Nanobody variants against UPF0231 protein PM0457

Target, UPF0231 protein PM0457 from Pasteurella multocida: MDFQFTSHLGSIMAKCSMGHEAIANWFNSEVRSDSAKIQTVLQQLQTGKTQQDITLIGTEYSVFINQEEVMVRANNLMLEHDQPLEDDFHYYDEESIAFCGTDDFIHFLQSALAFIQS

Starting nanobody (both chains are numbered sequentially): EVQLVESGGGVVQPGGSLRLSCAASGFTVNFNKMYWYRQAAGIERELIASINPVGLIKYVDSVKGRFTISRDNSENTMYLQMNSLRAEDTGLYYCTAEVHNPSGGPRDLRDYWGQGTLVTVSS

Folding the sequences together gives this model.
């Protein structure tokens, strides 16, 4: 997962590589420049790596974390299909759901914190 | 390593019930698209149910209303509750998945079938 942070009007914005847009969307809607929130999440991830799954419920996006994987999704995500079952087993909108490794997510948050503090 | 193990099959009379289990290791059931297939003798494997990471569930018409798919995150297991079983439900039942790789693209486990679990509906 590749990402960039930029500053706009005194606030941070994230952009993630293709297939990871929902992670940026979660950050931009739920986190931004809130360094205390980032620190709290990082502390939970270090503790949770021992045994527990972590869920971060936001207003627009939620994050589901276990020891190996992270899922980020929009709270009202729906996949509506008019097609038969065997014709349509694919795709959610990449802006509404994304997956990454837990270590990649930690690196993303650490990089966001570093950017805010620079 | 990625593995799926089916269990819970058995012999049951028409109108009876069984619950099948699909235990996963090497990936998270709730984060991946999961499938149930079945195969009667002399017929190709057929898709009967699916569940995706957001909880959207689909069934083929022949099982809709009788079968219920579910997941248990704490057990990393998918279930298939089968009610009102009929003779035509007899066959080997398999689970499979499309698995996301955190460092790469999705992995399609539909090229790697397990042993399945046998369901026999007989009077």
């Amino acid at each position: 997962m590749d990402f960039q942070f930029t500053s706009h009007l005194g606030s941070i914005m994230a952009k993630c590589s293709m297939g990871h847009e929902a992670i940026a969307n979660w950050f931009n809607s739920e986190v931004r420049s809130d360094s205390a929130k980032i620190q709290t999440v990082l502390q939970q991830l270090q503790t949770g790596k021992t045994q527990q799954d972590i869920t971060l419920i936001g207003t627009e996006y939620s994050v589901f974390i276990n020891q190996e994987e992270v899922m980020v999704r929009a709270n009202n995500l729906m996949l509506e299909h008019d097609q038969p079952l065997e014709d349509d087993f694919h795709y959610y909108d990449e802006e509404s759901i994304a997956f990454c490794g837990t270590d990649d997510f930690i690196h993303f948050l650490q990089s966001a914190l570093a950017f805010i503090q620079s | 390593e990625v593995q799926l193990v089916e269990s819970g099959g058995g012999v049951v009379q028409p109108g009876g019930s069984l619950r099948l289990s699909c235990a996963a290791s090497g990936f998270t059931v709730n984060f991946n698209k999961m499938y149930w297939y079945r195969q009667a003798a002399g017929i190709e494997r057929e898709l009967i149910a699916s569940i995706n990471p957001v909880g959207l569930i689909k069934y083929v018409d022949s099982v809709k209303g009788r079968f219920t798919i579910s997941r248990d995150n704490s057990e990393n297991t998918m279930y298939l509750q089968m009610n009102s079983l009929r003779a035509e439900d007899t066959g080997l039942y398999y689970c499979t998945a499309e698995v996301h790789n955190p460092s790469g693209g999705p992995r399609d486990l539909r090229d790697y079938w397990g042993q399945g679990t046998l369901v026999t509906v007989s009077s």

All structures and binding effects here are computed rather than measured, and may be mistaken.

1. N52->D, in the binder's CDR2, is predicted to bind more weakly than the starting design, which stays the incumbent. N52 has no consistent contact with the target, and with aspartate there the binder cannot be placed reliably. The added negative charge may suit this acid-rich target poorly, but no specific contact explains the result.

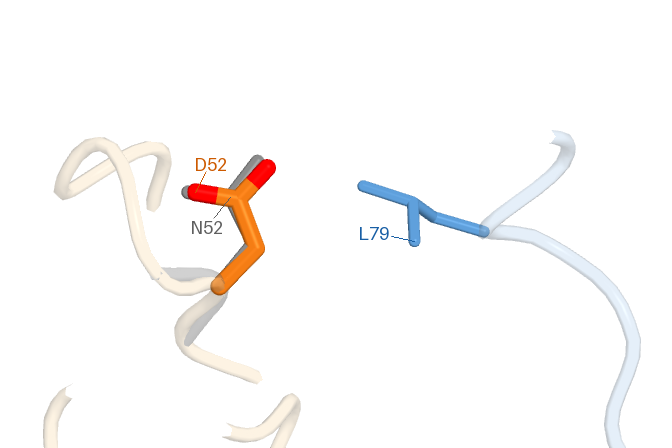
N52->D near target L79, with the old binder overlaid on the new pose, the old side chain in gray, the new one in orange and the target in blue. Throughout, dashed lines are the polar contacts of just the one model drawn; a bond that most other predictions lack is treated as absent in the text.

2. With F31->V + V54->E + H100->V, one mutation in each CDR, the modelled interface deteriorates. In the incumbent, F31 covers target F64, E69, M71 and F99, V54 rests on target L77, and H100 lies against target F99. The variant has no dependable pose. Removing two rings and putting a charge beside a leucine probably costs hydrophobic packing, though the effects cannot be separated.

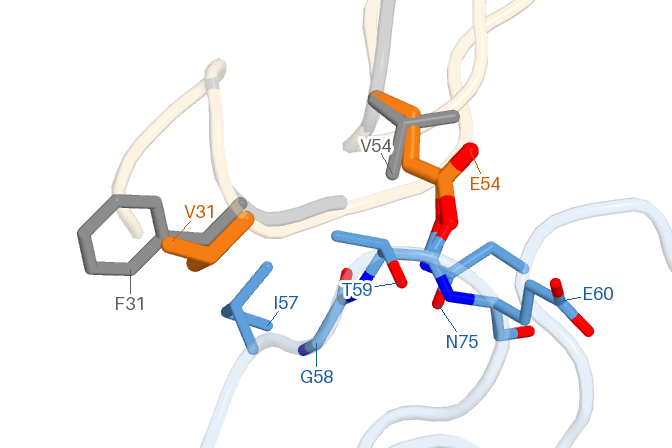
V54->E and F31->V, old binder overlaid on the new pose, with target I57, T59, E60 and N75.

3. P53->L + V54->L + H100->F, in CDR2 and CDR3, leaves predicted binding about the same, and the incumbent stays. The binder docks differently. P53 and H100 both touch target F99 in the incumbent, whereas L53 meets target F64 and R73, and F100 meets target R73, L77, Y92 and I97. L54 also lies on target F64. One set of largely hydrophobic contacts seems to replace another of similar worth.

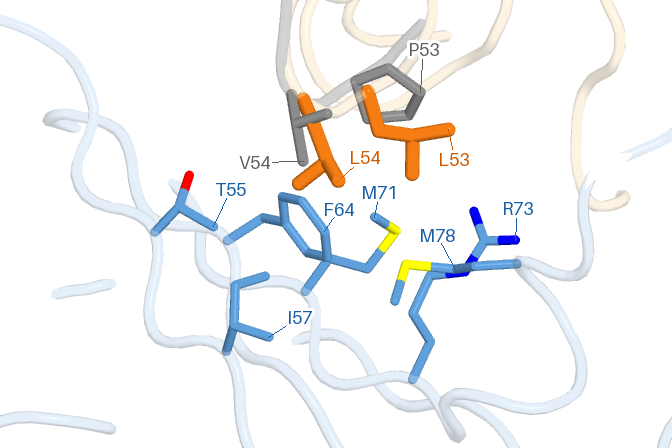
P53->L and V54->L, old binder overlaid on the new pose, with target F64, M71, R73 and M78.

4. P53->L alone is predicted to bind more tightly and becomes the incumbent. Where proline rests on target F99, leucine lies against target Y92 and I97 and makes a backbone hydrogen bond to target R73. The pose shifts, and framework L47 picks up target D87. Leucine's longer side chain and freer backbone probably help CDR2 fit this nonpolar patch.

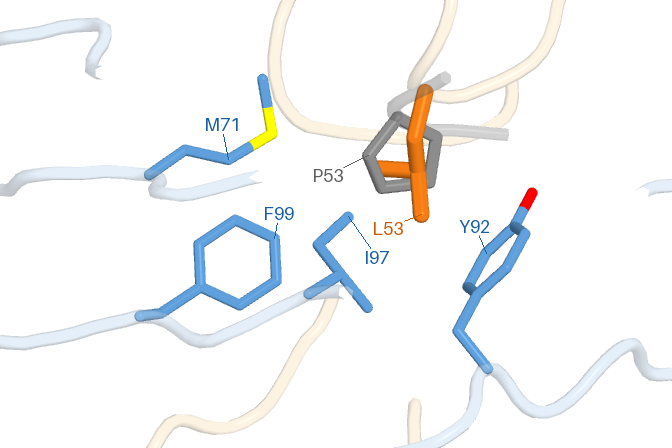
P53->L with target M71, Y92, I97 and F99.

5. With V54->L, next along CDR2, the modelled interface deteriorates, so valine stays. Leucine keeps valine's contacts with target R73 and L77 and adds target M78. Elsewhere, binder K33 hydrogen-bonds to target H90, and binder N52 and L56 reach target D82. These added contacts do not explain the decline.

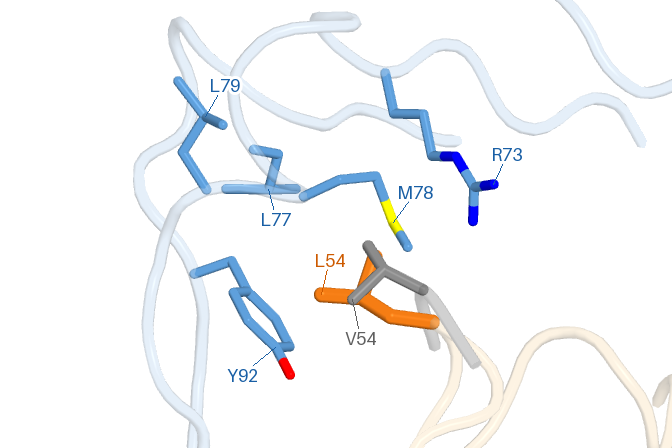
V54->L with target R73, L77, M78, L79 and Y92.

6. K33->D + E98->D + G105->S, in CDR1 and CDR3, improves the modelled interface, and all three mutations are carried forward. K33 only grazes target D88 and H90, while D33 sits against target Y92 and hydrogen-bonds to it. G105 skims target Y91, while S105, which adds a hydroxyl, hydrogen-bonds to target E94. The shorter D98 gives up E98's contact with target F89. Binder P106 and R107 gain target F99 and Y91 respectively, and binder L47 loses target D87. The new hydrogen bonds plausibly help, but no single mutation can be credited.

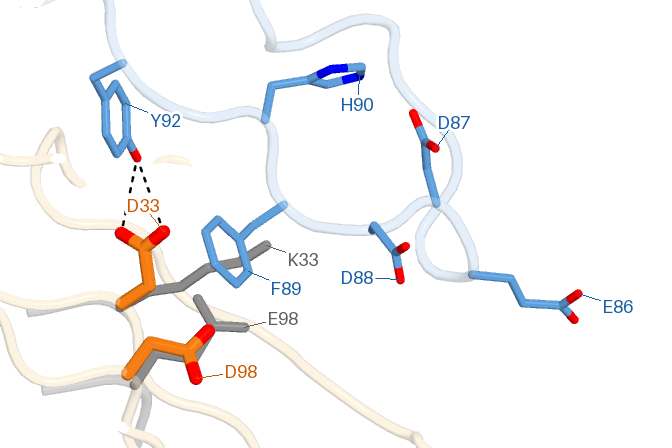
K33->D and E98->D with target D87, D88, F89, H90 and Y92.

7. V54->L on this new incumbent makes no real difference to predicted binding and is not kept. Valine by now reaches target R73, L77 and M78, and leucine touches the same residues, so its extra carbon seems to offer little. New hydrogen bonds from binder S50 to target D88 and from binder N52 to target H90 bring no net benefit.

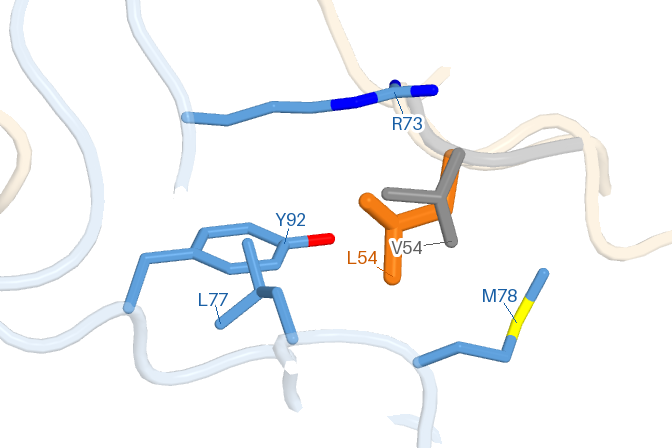
V54->L with target R73, L77, M78 and Y92.

8. N30->S + V54->L + L109->K, spanning all three CDRs, is predicted to bind far more weakly. In the incumbent, N30 only brushes target M71 and L109 has no stable partner. The variant finds no reliable pose, so contacts cannot account for the drop. Since V54->L alone is neutral on this incumbent, the cause probably involves one or both of the other mutations.

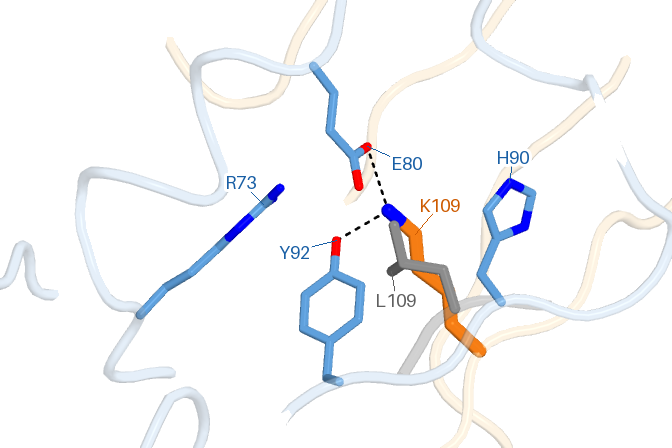
L109->K, old binder overlaid on the new pose, with target R73, E80, H90 and Y92.

9. With N30->Y + V54->W + P102->F, an aromatic residue in each CDR, the modelled interface probably deteriorates, and the incumbent stays. Y30 reaches target F64. W54 keeps valine's partners, adds target Y92 and I97, and hydrogen-bonds to the backbone of target A74. F102 spreads from target C100 onto E69, F99 and G101, but lacks proline's backbone hydrogen bond to target H20. Hydrogen bonds from binder T28 to target E69 and binder S105 to target E94 also go. The added bulk may gain packing at the expense of polar anchors.

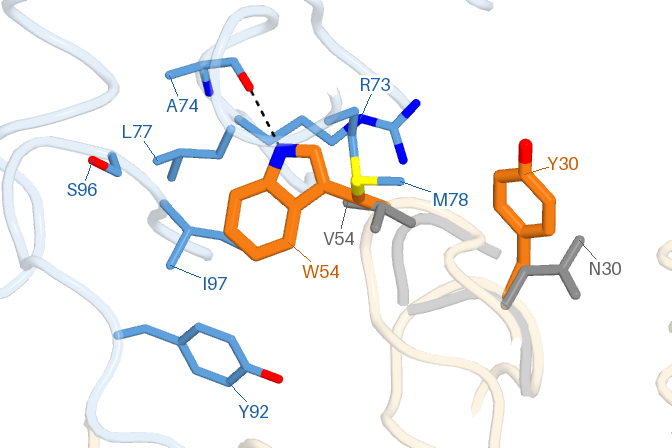
V54->W and N30->Y with target R73, A74, L77, M78, Y92 and I97.

10. P102->M, in CDR3, is predicted to bind slightly more tightly and becomes the incumbent. Methionine retains the backbone hydrogen bond to target H20 and the contact with target C100, and also lies along target E69. Binder L47 regains target D87. A flexible, unbranched side chain seems able to add packing here without disturbing the loop's hold.

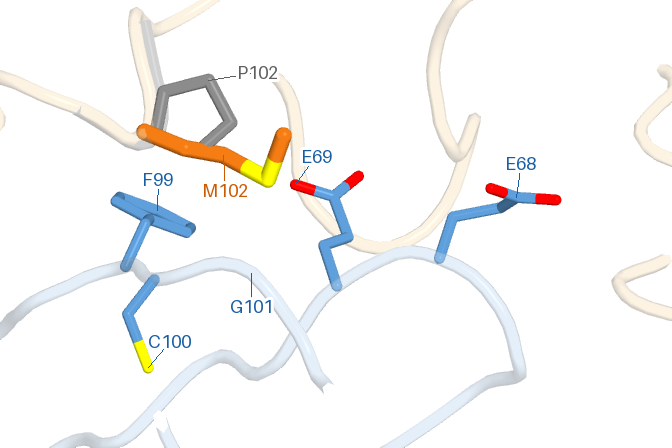
P102->M with target E68, E69, F99, C100 and G101.

11. P106->L, also in CDR3, leaves predicted binding essentially unchanged and is not kept. Proline sits among target G19, E94, I97 and F99. The variant docks differently, with leucine against target N66, E69, V70, M71 and F99 and its backbone hydrogen-bonded to target E69. It thus takes over part of the surface that binder F31 covers in the incumbent, for no evident gain.

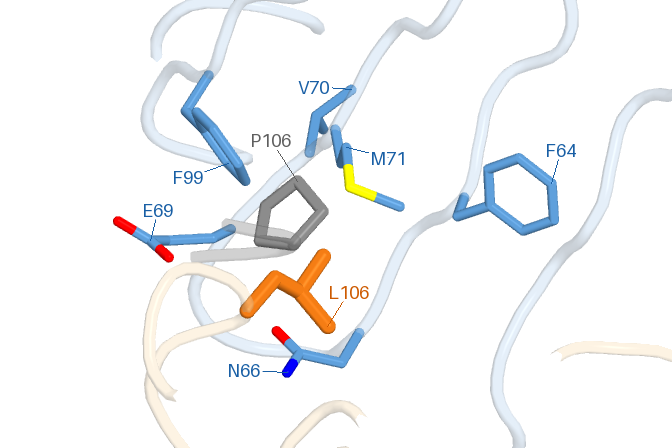
P106->L, old binder overlaid on the new pose, with target N66, E69, V70, M71 and F99.

12. For N52->D + V54->L + L109->H, in CDR2 and CDR3, predicted binding is weaker. N52 only skims target Y92, while D52 meets target L79, and position 54 trades target M78 for L79. H109 stays on target F89, which L109 now touches in the incumbent. Binder D33 and Y35 gain target H90 and H81 respectively, but framework L47 loses target L85, E86 and D87. Losing that hold on the target loop may outweigh the gains.

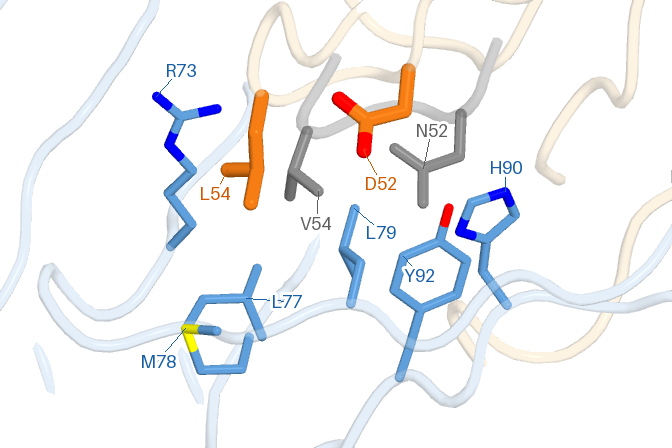
V54->L and N52->D with target R73, L77, M78, L79, H90 and Y92.

13. With K58->L, in CDR2, the modelled interface holds about level, and lysine stays. K58 lies along target Q83 and L85 and hydrogen-bonds to the Q83 backbone. Leucine's side chain cannot make that bond and settles on target L85 and F89. Binder Y35 and S50 also gain target F89, while binder L47 loses target E86 and D87 and binder V54 loses target L77. Gains and losses appear to cancel.

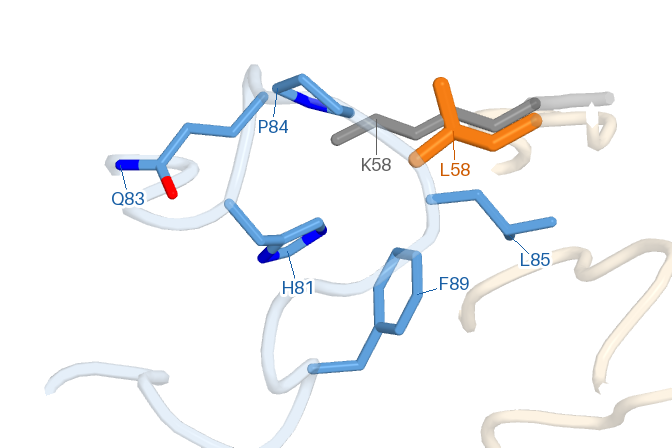
K58->L with target H81, Q83, P84, L85 and F89.

14. D33->F + P106->M + L109->W, in CDR1 and CDR3, is predicted to bind much more weakly. The binder adopts another pose. Position 33 loses its hydrogen bond to target Y92 and moves to target N76, L77 and M78. M106 leaves target G19, E94 and I97 for the surface around target F64 and M71, and W109 extends beyond target F89 to L79, D88 and H90. These larger nonpolar side chains all find partners, but apparently do not make up for the arrangement they displace.

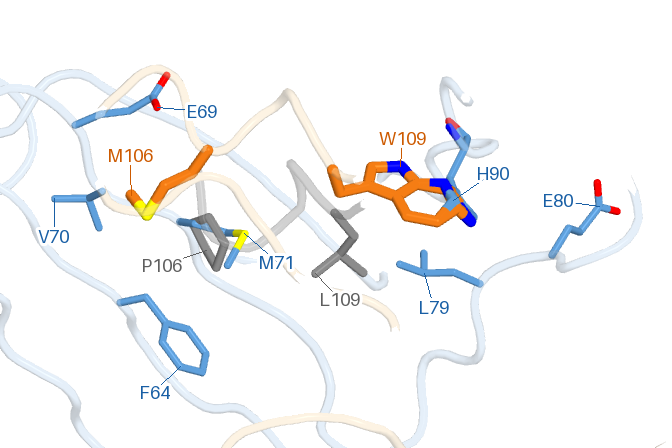
P106->M and L109->W, old binder overlaid on the new pose, with target F64, E69, M71, L79 and H90.

15. With F27->H + F31->I + N52->W, in CDR1 and CDR2, the modelled interface deteriorates sharply. No trustworthy pose emerges. In the incumbent, F27 and N52 hardly meet the target, while F31 covers target F64, E69 and M71. Losing that ring is a plausible cause, as in variant 2, but a bulky W52 or altered support for CDR1 at position 27 could also contribute.

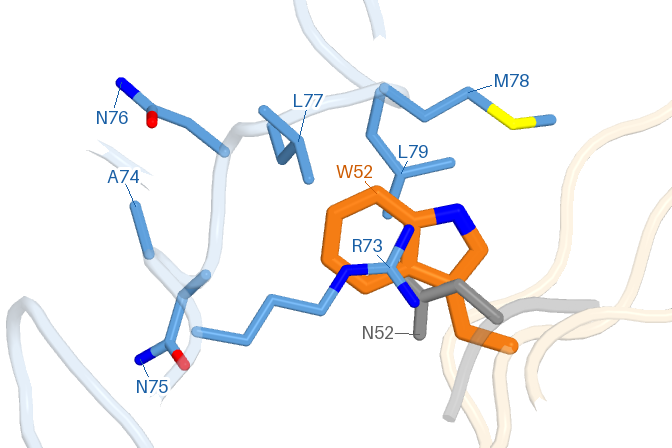
N52->W, old binder overlaid on the new pose, with target R73 through L79.

16. V54->L + S103->Y + L109->K, in CDR2 and CDR3, is predicted to bind more weakly. K109 exchanges leucine's contact with target F89 for a salt bridge to target D88, and L54 swaps target M78 for Y91. Y103, like serine, only grazes target H20. As the pose shifts, binder D33 hydrogen-bonds to target Y91 instead of Y92, and binder L53 also loses target Y92. The salt bridge may be poor compensation for releasing that tyrosine.

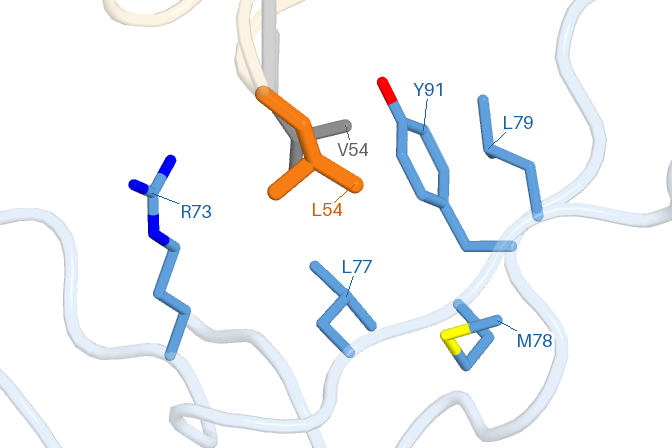
V54->L with target R73, L77, M78, L79 and Y91.

17. For T28->R + L53->F + K58->S, in CDR1 and CDR2, predicted binding is far weaker. The variant cannot be placed with confidence, and each mutation replaces an interface residue. T28 hydrogen-bonds to target N66 and E69, L53 fits against target Y92 and I97, and K58 holds target Q83 and L85. Arginine and phenylalanine may be too large for their sites and serine too short, but their shares in the loss are unknown.

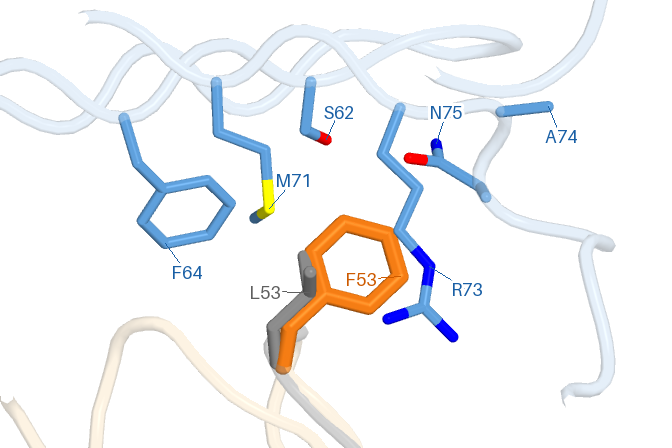
L53->F, old binder overlaid on the new pose, with target F64, M71, R73 and N75.

The best design overall is variant 10, which carries K33->D + P53->L + E98->D + P102->M + G105->S. It is predicted to bind far more tightly than the starting design, and its interface is modelled with moderate confidence.

Its sequence: EVQLVESGGGVVQPGGSLRLSCAASGFTVNFNDMYWYRQAAGIERELIASINLVGLIKYVDSVKGRFTISRDNSENTMYLQMNSLRAEDTGLYYCTADVHNMSGSPRDLRDYWGQGTLVTVSS

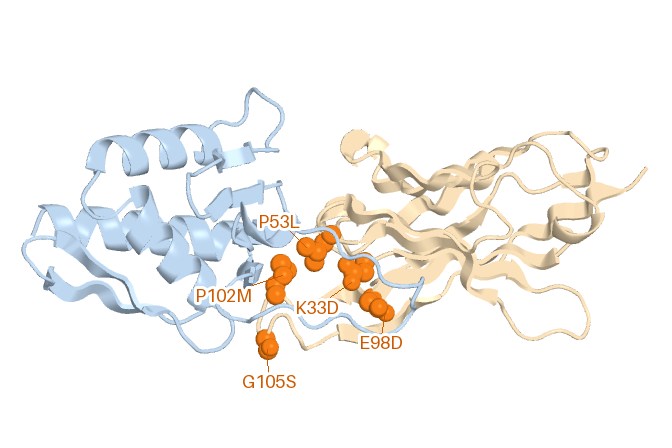
The whole final complex, with the target in pale blue, the binder in pale orange and the side chains that differ from the start as orange spheres.

Against this target, the predictions favor hydrophobic packing on the strands and adjoining helix, supported by hydrogen bonds. The clearest single preference is leucine over proline at binder position 53, against target Y92 and I97. Methionine at binder position 102 adds a little beside target E69 and C100. At binder position 54, valine suffices for target R73, L77 and M78, and leucine alone is neutral or unfavorable.

Other preferences rest on combined mutations or modelled contacts and are less certain. In the binder, they are an aromatic ring at 31 over target F64 and M71, H100 and P106 on target F99, and short polar side chains at 28, 33 and 105 to hydrogen-bond with target N66 and E69, Y92, and E94 respectively. The target loop from Q83 to Y91 is held by binder Y35, Y37, L47, K58, R107 and L109, with leucine tolerated at 58.

The predictions disfavor aspartate at binder position 52, and combinations that shrink F31, put lysine at 109 or add several bulky side chains at once. Extra contacts alone do not reliably improve predicted binding, particularly when existing hydrogen bonds or the hold on target Y92 are lost in exchange.